# Editing a minibinder against a VapC family toxin

The target is a VapC family toxin from a type II toxin-antitoxin system of Verrucomicrobiales; the sequence may cover just one domain.

Target sequence: MKLLLDTCAALWWWDGSSRLSAAAEAALEEQSNEVALHQVTFLEIAIKHSRGKLGIPKAPQALVAEALEEYELAYHRLGDRDIVRLATLPLHHRDPFDRLLIAHALEHSLTVVTSDSKFAEYGVSVLW

Starting minibinder, 89 residues: QDDDDNSPEGRRRRKRRIERIREDAVRRWKKARREAGEDDDEDDDSVYALARLAYEGFGFDDDDVDDDDVQQFDSFLSDFLAFFPPLPQ

Structure prediction before any mutation:
């Protein structure tokens, strides 16, 4: 499977948190799965950290760079095709980071690892 | 109190400053992408979206912006763009 982390799932996984479901953990650690971290997740972590809204053990760049290497994550960037896809999403009052992540997952046929059941309302594949 | 912040003129000055911050963020993001080898003019819409996420994530809206918020955002953006993550494999 080609998996895309949402922000909470990434942080819980990297922290070893019990909030990560057993199914999500098994899928993320399955060697045949490709796991991706998106640029918008890195941006969200960095913004919240800078604003004092997120407690993490190290600077966001160090946290992300070490995670990319340790877990062999694919790093995905926001592209113009994701923006085109975003324009077709239903108009819900959702976090703009989530909407871009959903658009990217739909555009590239990725399954989102997330505990937020509302992701599935957009027709994206969800794993939890 | 002072009519600088709550007057029609003070509101207009704040609006112009926000617009300049947004424009500067886009320019700085394009520059950082170019320096990291991600320069693609066809990705302009994604640059605008990322810049918007950044300033909206700092709580910039038309109703609630002050000098401290502007300074925090400028410092954040300088630091974030200086440590752009490695290109994907």
């Amino acid at each position: 499977m080609k998996l895309l982390l949402d922000t909470c799932a990434a942080l819980w996984w990297w922290d070893g948190s019990s909030r990560l479901s057993a199914a999500a953990e098994a899928a993320l650690e399955e060697q045949s799965n490709e796991v991706a971290l998106h640029q918008v997740t890195f941006l969200e972590i960095a913004i919240k950290h800078s604003r004092g809204k997120l407690g993490i053990p190290k600077a966001p760049q160090a946290l992300v760079a070490e995670a990319l290497e340790e877990y062999e994550l694919a790093y995905h960037r926001l592209g113009d095709r994701d923006i085109v896809r975003l324009a077709t999403l239903p108009l819900h009052h959702r976090d703009p980071f989530d909407r871009l992540l959903i658009a990217h997952a739909l555009e590239h046929s990725l399954t989102v690892v997330t505990s937020d059941s509302k992701f599935a309302e957009y027709g994206v594949s969800v794993l939890w | 109190q002072d009519d600088d912040d709550n007057s029609p003129e003070g509101r207009r000055r704040r609006k112009r400053r926000i617009e300049r911050i947004r424009e500067d963020a886009v320019r700085r993001w394009k520059k950082a992408r170019r320096e990291a080898g991600e320069d693609d003019d066809e990705d302009d819409d994604s640059v605008y979206a990322l810049a918007r996420l950044a300033y909206e994530g700092f709580g910039f809206d038309d109703d609630d912006v002050d000098d401290d918020d502007v300074q925090q955002f400028d410092s954040f953006l300088s630091d974030f763009l200086a440590f752009f993550p490695p290109l994907p494999q």

The target's site is largely helical. F42, L43, A46 and I47 form a hydrophobic face, joined by P96, F97 and L100, while R77 and D80 supply charges. The binder meets it mainly with helices 3 and 4.

All structures and outcomes here are computed rather than measured, with each effect on binding judged from a predicted interface. Every candidate is compared with its parent, the best design so far. Residues belong to the binder unless assigned to the target.

## 1. D45→I and F58→D

In helix 3, the backbone of D45 hydrogen-bonds to target D80, bringing like charges close. F58 rests against target I47 and R51.

The candidate underperforms badly in silico, and no reliable pose emerges. Trading an aromatic ring for a carboxylate beside target I47 is a plausible cause, though the edits cannot be separated.

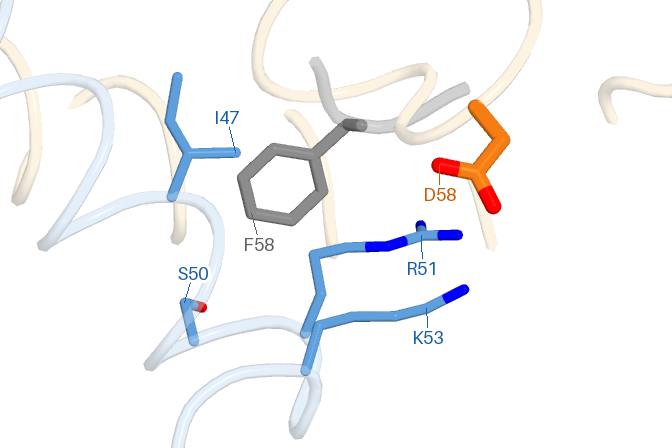
F58→D overlaid on the parent's pose near target I47 and R51, with the old side chain gray, the new orange and target residues blue. Dashes in these pictures mark polar contacts in a single prediction; the discussion ignores those that don't recur across predictions.

## 2. D44→R and A54→Y

Also in helix 3, D44 grazes target D80, and A54 lightly touches target L43 and I47.

Predicted binding is much weaker. The binder's placement becomes uncertain, perhaps because tyrosine needs more room than alanine leaves.

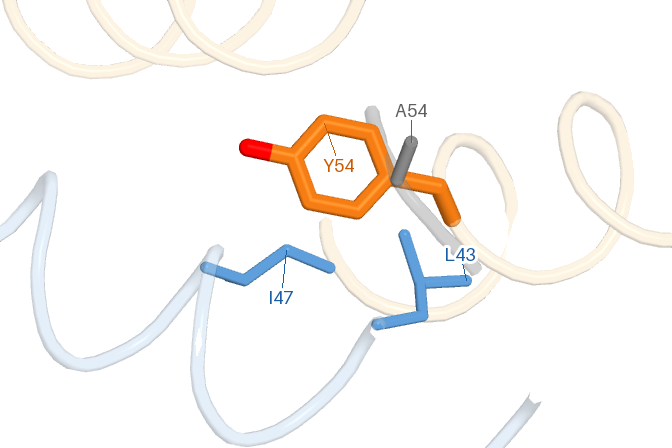
A54→Y beside target L43 and I47.

## 3. A54→E and P86→A

A54 faces target L43 and I47, while P86, in helix 4, has no lasting contact.

This is expected to be a far weaker binder, without a dependable pose. Glutamate may be costly against hydrophobic side chains, though losing proline's rigidity could also matter.

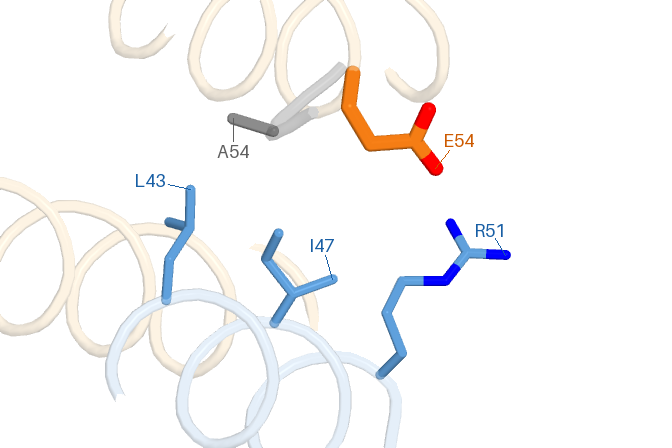
A54→E overlaid on the parent's pose near target L43, I47 and R51.

## 4. F76→Y and F84→S

In helix 4, F76 nestles among target L43, A46, I47 and S50, and F84 brushes target Q39.

The pair underperforms by a wide margin in silico. No clear pose is available to explain why, but burying tyrosine's hydroxyl without a partner could be costly.

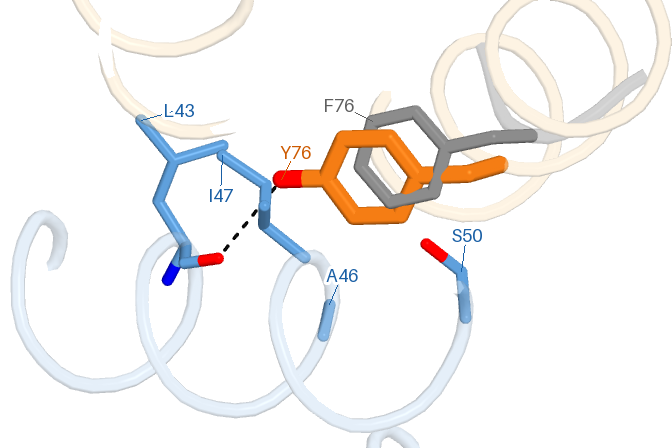
F76→Y among target L43, A46, I47 and S50.

## 5. A54→M and F76→Y

Both edits enlarge residues that face target L43 and I47.

Predicted binding is far weaker, and the docking is unresolved. Crowding is a reasonable guess, although neither edit is tested alone.

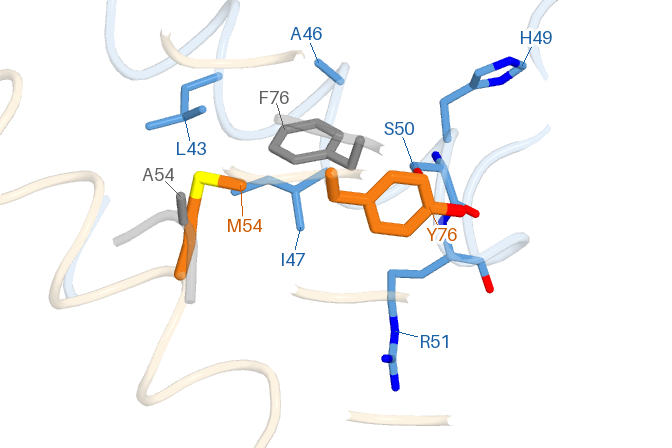
A54→M and F76→Y overlaid on the parent's pose near target L43, A46, I47 and S50.

## 6. F58→D and F80→I

F58 covers target I47 and R51, while F80, in helix 4, lies against target F42, L43 and A46.

A much weaker binder is expected, and no trustworthy pose appears. Removing both rings probably strips away too much hydrophobic packing.

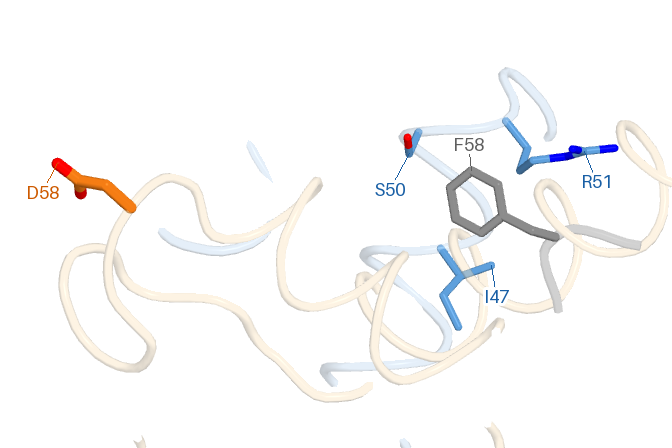
F58→D overlaid on the parent's pose near target I47, S50 and R51.

## 7. K30→A and L53→I

K30, in helix 2, has no stable target contact. L53, in helix 3, sits among target V40, L43, P96, F97 and L100.

The candidate underperforms in silico. I53 loses target V40 and P96, though E56 picks up the latter, and E38 loses its salt bridge to target R77. Isoleucine branches nearer the backbone than leucine and may fill this pocket less well.

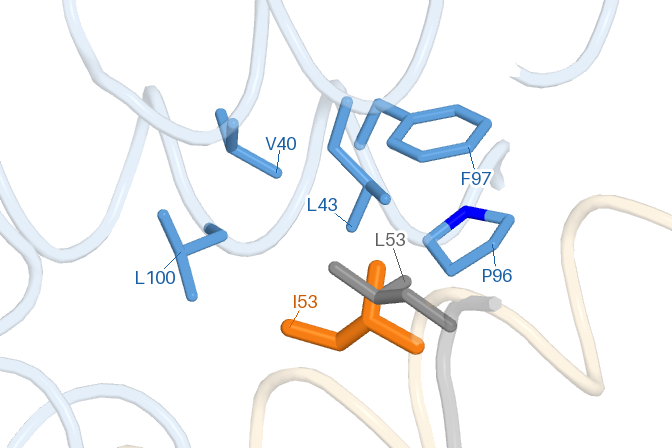
L53→I among target V40, L43, P96, F97 and L100.

## 8. S46→G and F76→T

S46, in helix 3, lies against target L78 and G79 and hydrogen-bonds to target L78 and D80. F76 occupies the hydrophobic face.

Here predicted binding is much weaker, with no settled pose. Glycine lacks serine's hydroxyl and tends to loosen helices, and threonine covers less surface than phenylalanine, so either could be responsible.

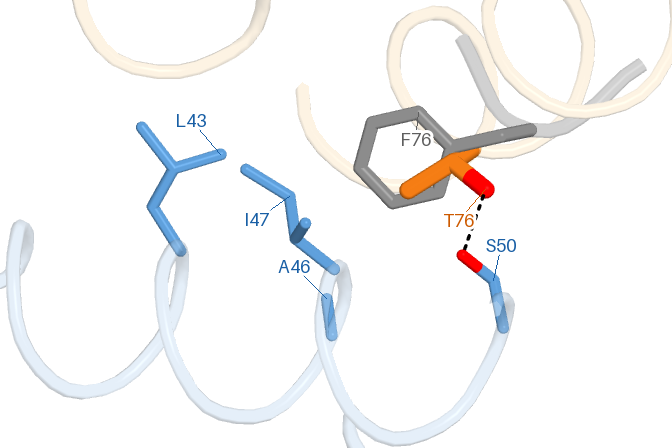
F76→T beside target L43, A46, I47 and S50.

## 9. L50→Q and F84→K

L50, in helix 3, presses against target Q39 and L78, and F84 just reaches target Q39.

In silico, this candidate underperforms heavily and cannot be placed reliably. Polar replacements may give up useful hydrophobic burial. The starting design remains the parent.

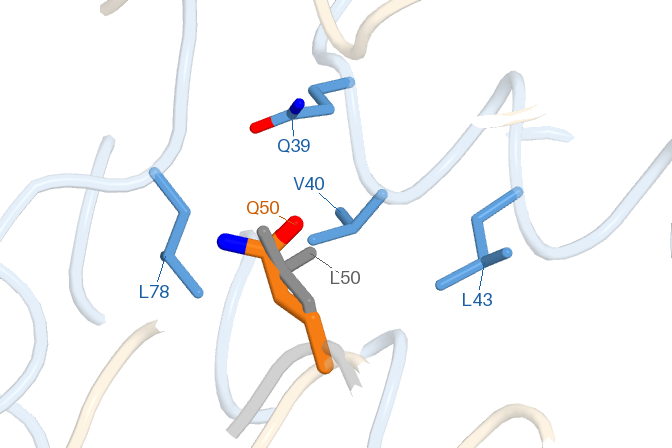
L50→Q overlaid on the parent's pose near target Q39 and L78.

## 10. D45→R and F83→N

D45 holds its negative charge near target D80. F83, in helix 4, leans on target Q61.

Predicted binding is stronger, and both edits carry forward. R45 skims target D80, I83 and V84, N83 keeps the contact with target Q61, and F58 slips off target I47. Relief of charge repulsion is a likely contributor, though asparagine may also suit its polar neighbor.

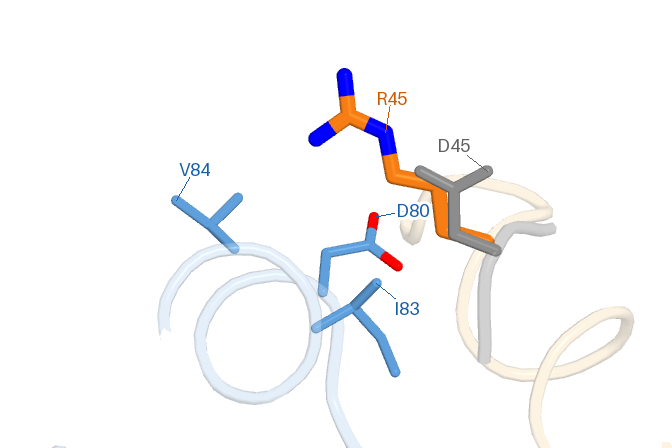
D45→R near target D80, I83 and V84.

## 11. E38→D and F80→N

E38, in a loop, forms a salt bridge with target R77. F80 sits on the hydrophobic face.

The result is expected to be a far weaker binder. D38 preserves the bridge, but N80 only grazes target A46. F84 moves onto target F42 and L43, and A54 loses its packing against the latter. The surviving bridge suggests that the missing ring matters more.

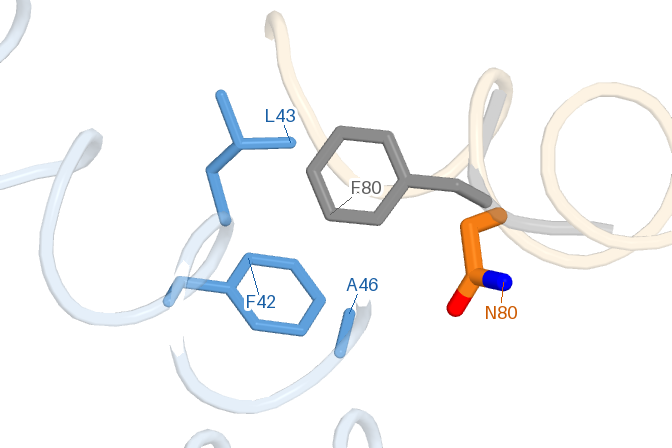
F80→N beside target F42, L43 and A46.

## 12. R45→H and A54→E

R45 lightly contacts target D80, I83 and V84, and in this parent A54 fits against target L43.

Predicted binding is much weaker, leaving the pose in doubt. As in candidate 3, a charge against the hydrophobic face is suspect, though losing arginine may contribute.

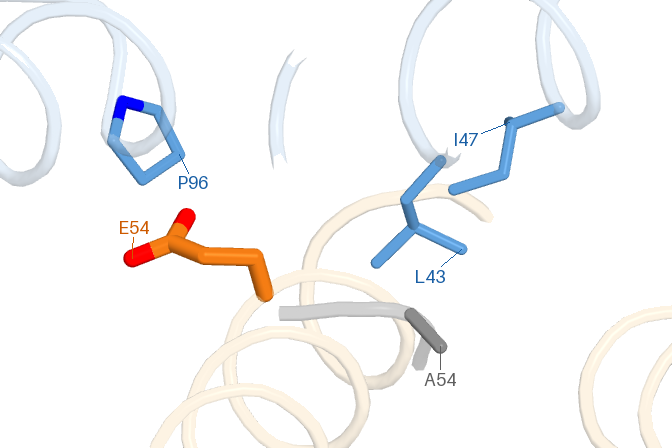
A54→E overlaid on the parent's pose near target L43, I47 and P96.

## 13. L53→I and A54→V

L53 fills the pocket around target F97, and its neighbor A54 meets target L43.

These modest edits underperform severely in silico. I53 retains only target F97 and L100, V54 and F58 meet target I47, and L87 reaches target V64 and A65. Both edited positions lose target L43, suggesting that adjacent β-branched residues change how the helix sits.

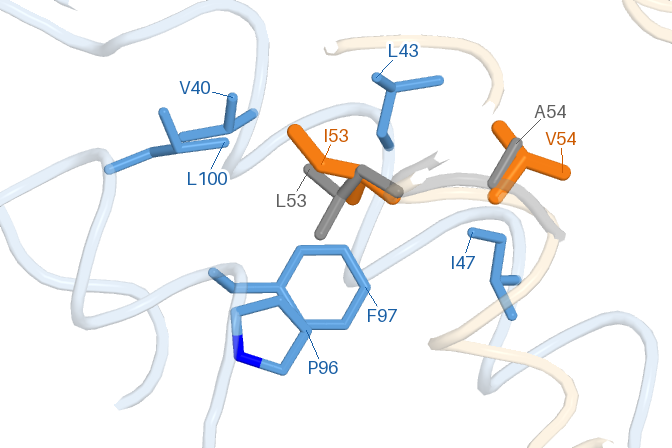
L53→I and A54→V among target V40, L43, I47, P96, F97 and L100.

## 14. E42→Q and P86→R

E42, in helix 3, brushes target D80. P86 now rests on target F42, V64 and Y75.

Predicted binding is essentially unchanged, so the parent stays. Q42 hydrogen-bonds to target Q39 and contacts target R77, F58 regains target I47, and R86 finds no steady partner. Gains and losses may cancel.

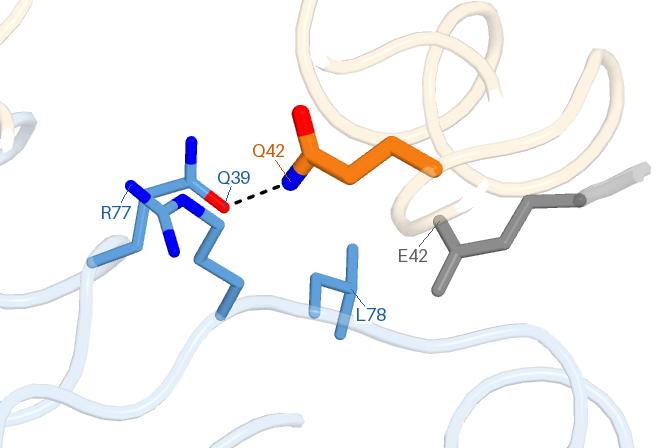
E42→Q near target Q39, R77 and L78, with the parent overlaid on the new pose.

## 15. F84→M and P86→K

F84 makes glancing contact with target Q39, while P86 lies on target F42, V64 and Y75.

The candidate outperforms its parent in silico and replaces it. M84 still only brushes target Q39, and K86 has no lasting contact, so the contacts do not explain the gain.

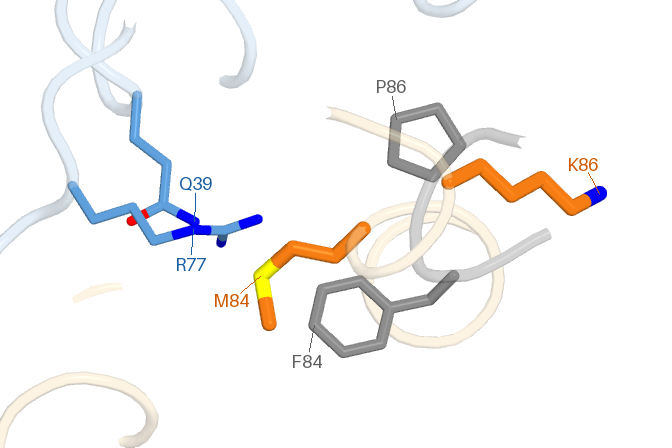
F84→M and P86→K with target Q39 and R77, the parent overlaid on the new pose.

## 16. D43→E and P88→G

D43, in helix 3, sits near the like charge of target D80. P88, in the terminal loop, touches target L68.

This is expected to be a stronger binder, and both edits are kept. E43 has no steady contact, and G88 skims target L68, Y75 and R77. E42 settles on target G79 and D80, hydrogen-bonding to the latter's backbone, while S46 loses its hydrogen bond to target L78 and F80 leaves target A46. A better fit around target D80 or a more flexible tail could be responsible.

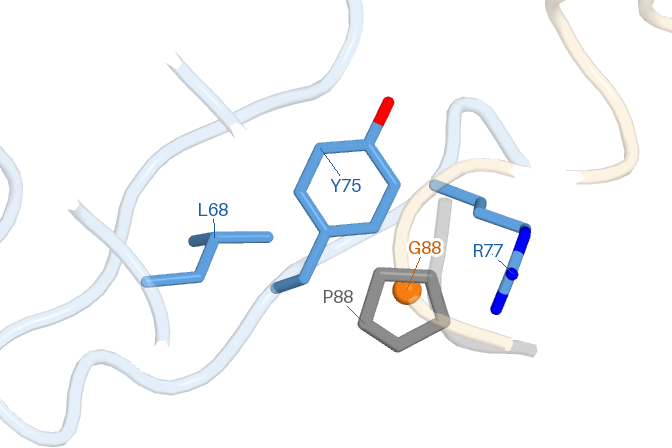
P88→G near target L68, Y75 and R77.

## What this target wants from a binder

Candidate 16 is the best overall, carrying D43→E, D45→R, F83→N, F84→M, P86→K and P88→G. Its interface is confidently modelled, and its predicted binding is far stronger than the starting design's.

Final sequence: QDDDDNSPEGRRRRKRRIERIREDAVRRWKKARREAGEDDDEEDRSVYALARLAYEGFGFDDDDVDDDDVQQFDSFLSDFLANMPKLGQ

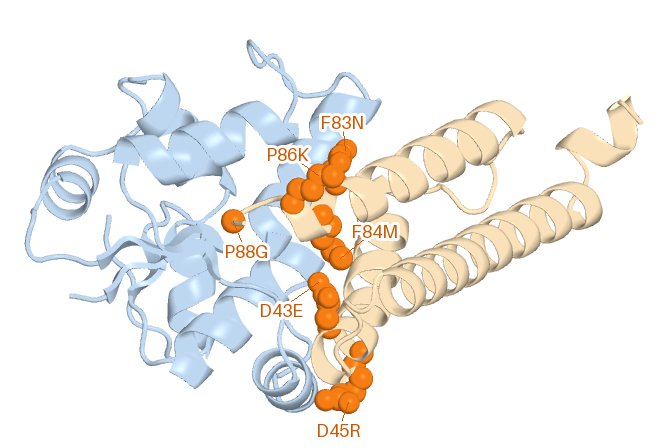
The final complex, with the target pale blue, the binder pale orange and side chains changed from the start as orange spheres.

The predictions favor preserving the hydrophobic center: L50 against target Q39 and L78, L53 in the pocket around target F97, a small A54 beside target L43, and the rings of F58, F76 and F80 along the hydrophobic face.

The gains come at the edges, always through paired edits. There the predictions favor a positive residue near target D80, with which R45 ultimately forms a salt bridge. They also accommodate polar N83 beside target Q61, M84 against target Q39, and a tail that lays hydrophobic L87 on target F42, V64, A65, L68 and Y75.

With the same caution about paired edits, the predictions argue against bulk or charge at binder position 54, β-branching at 53, a polar residue at 50, and replacing any of the central phenylalanines.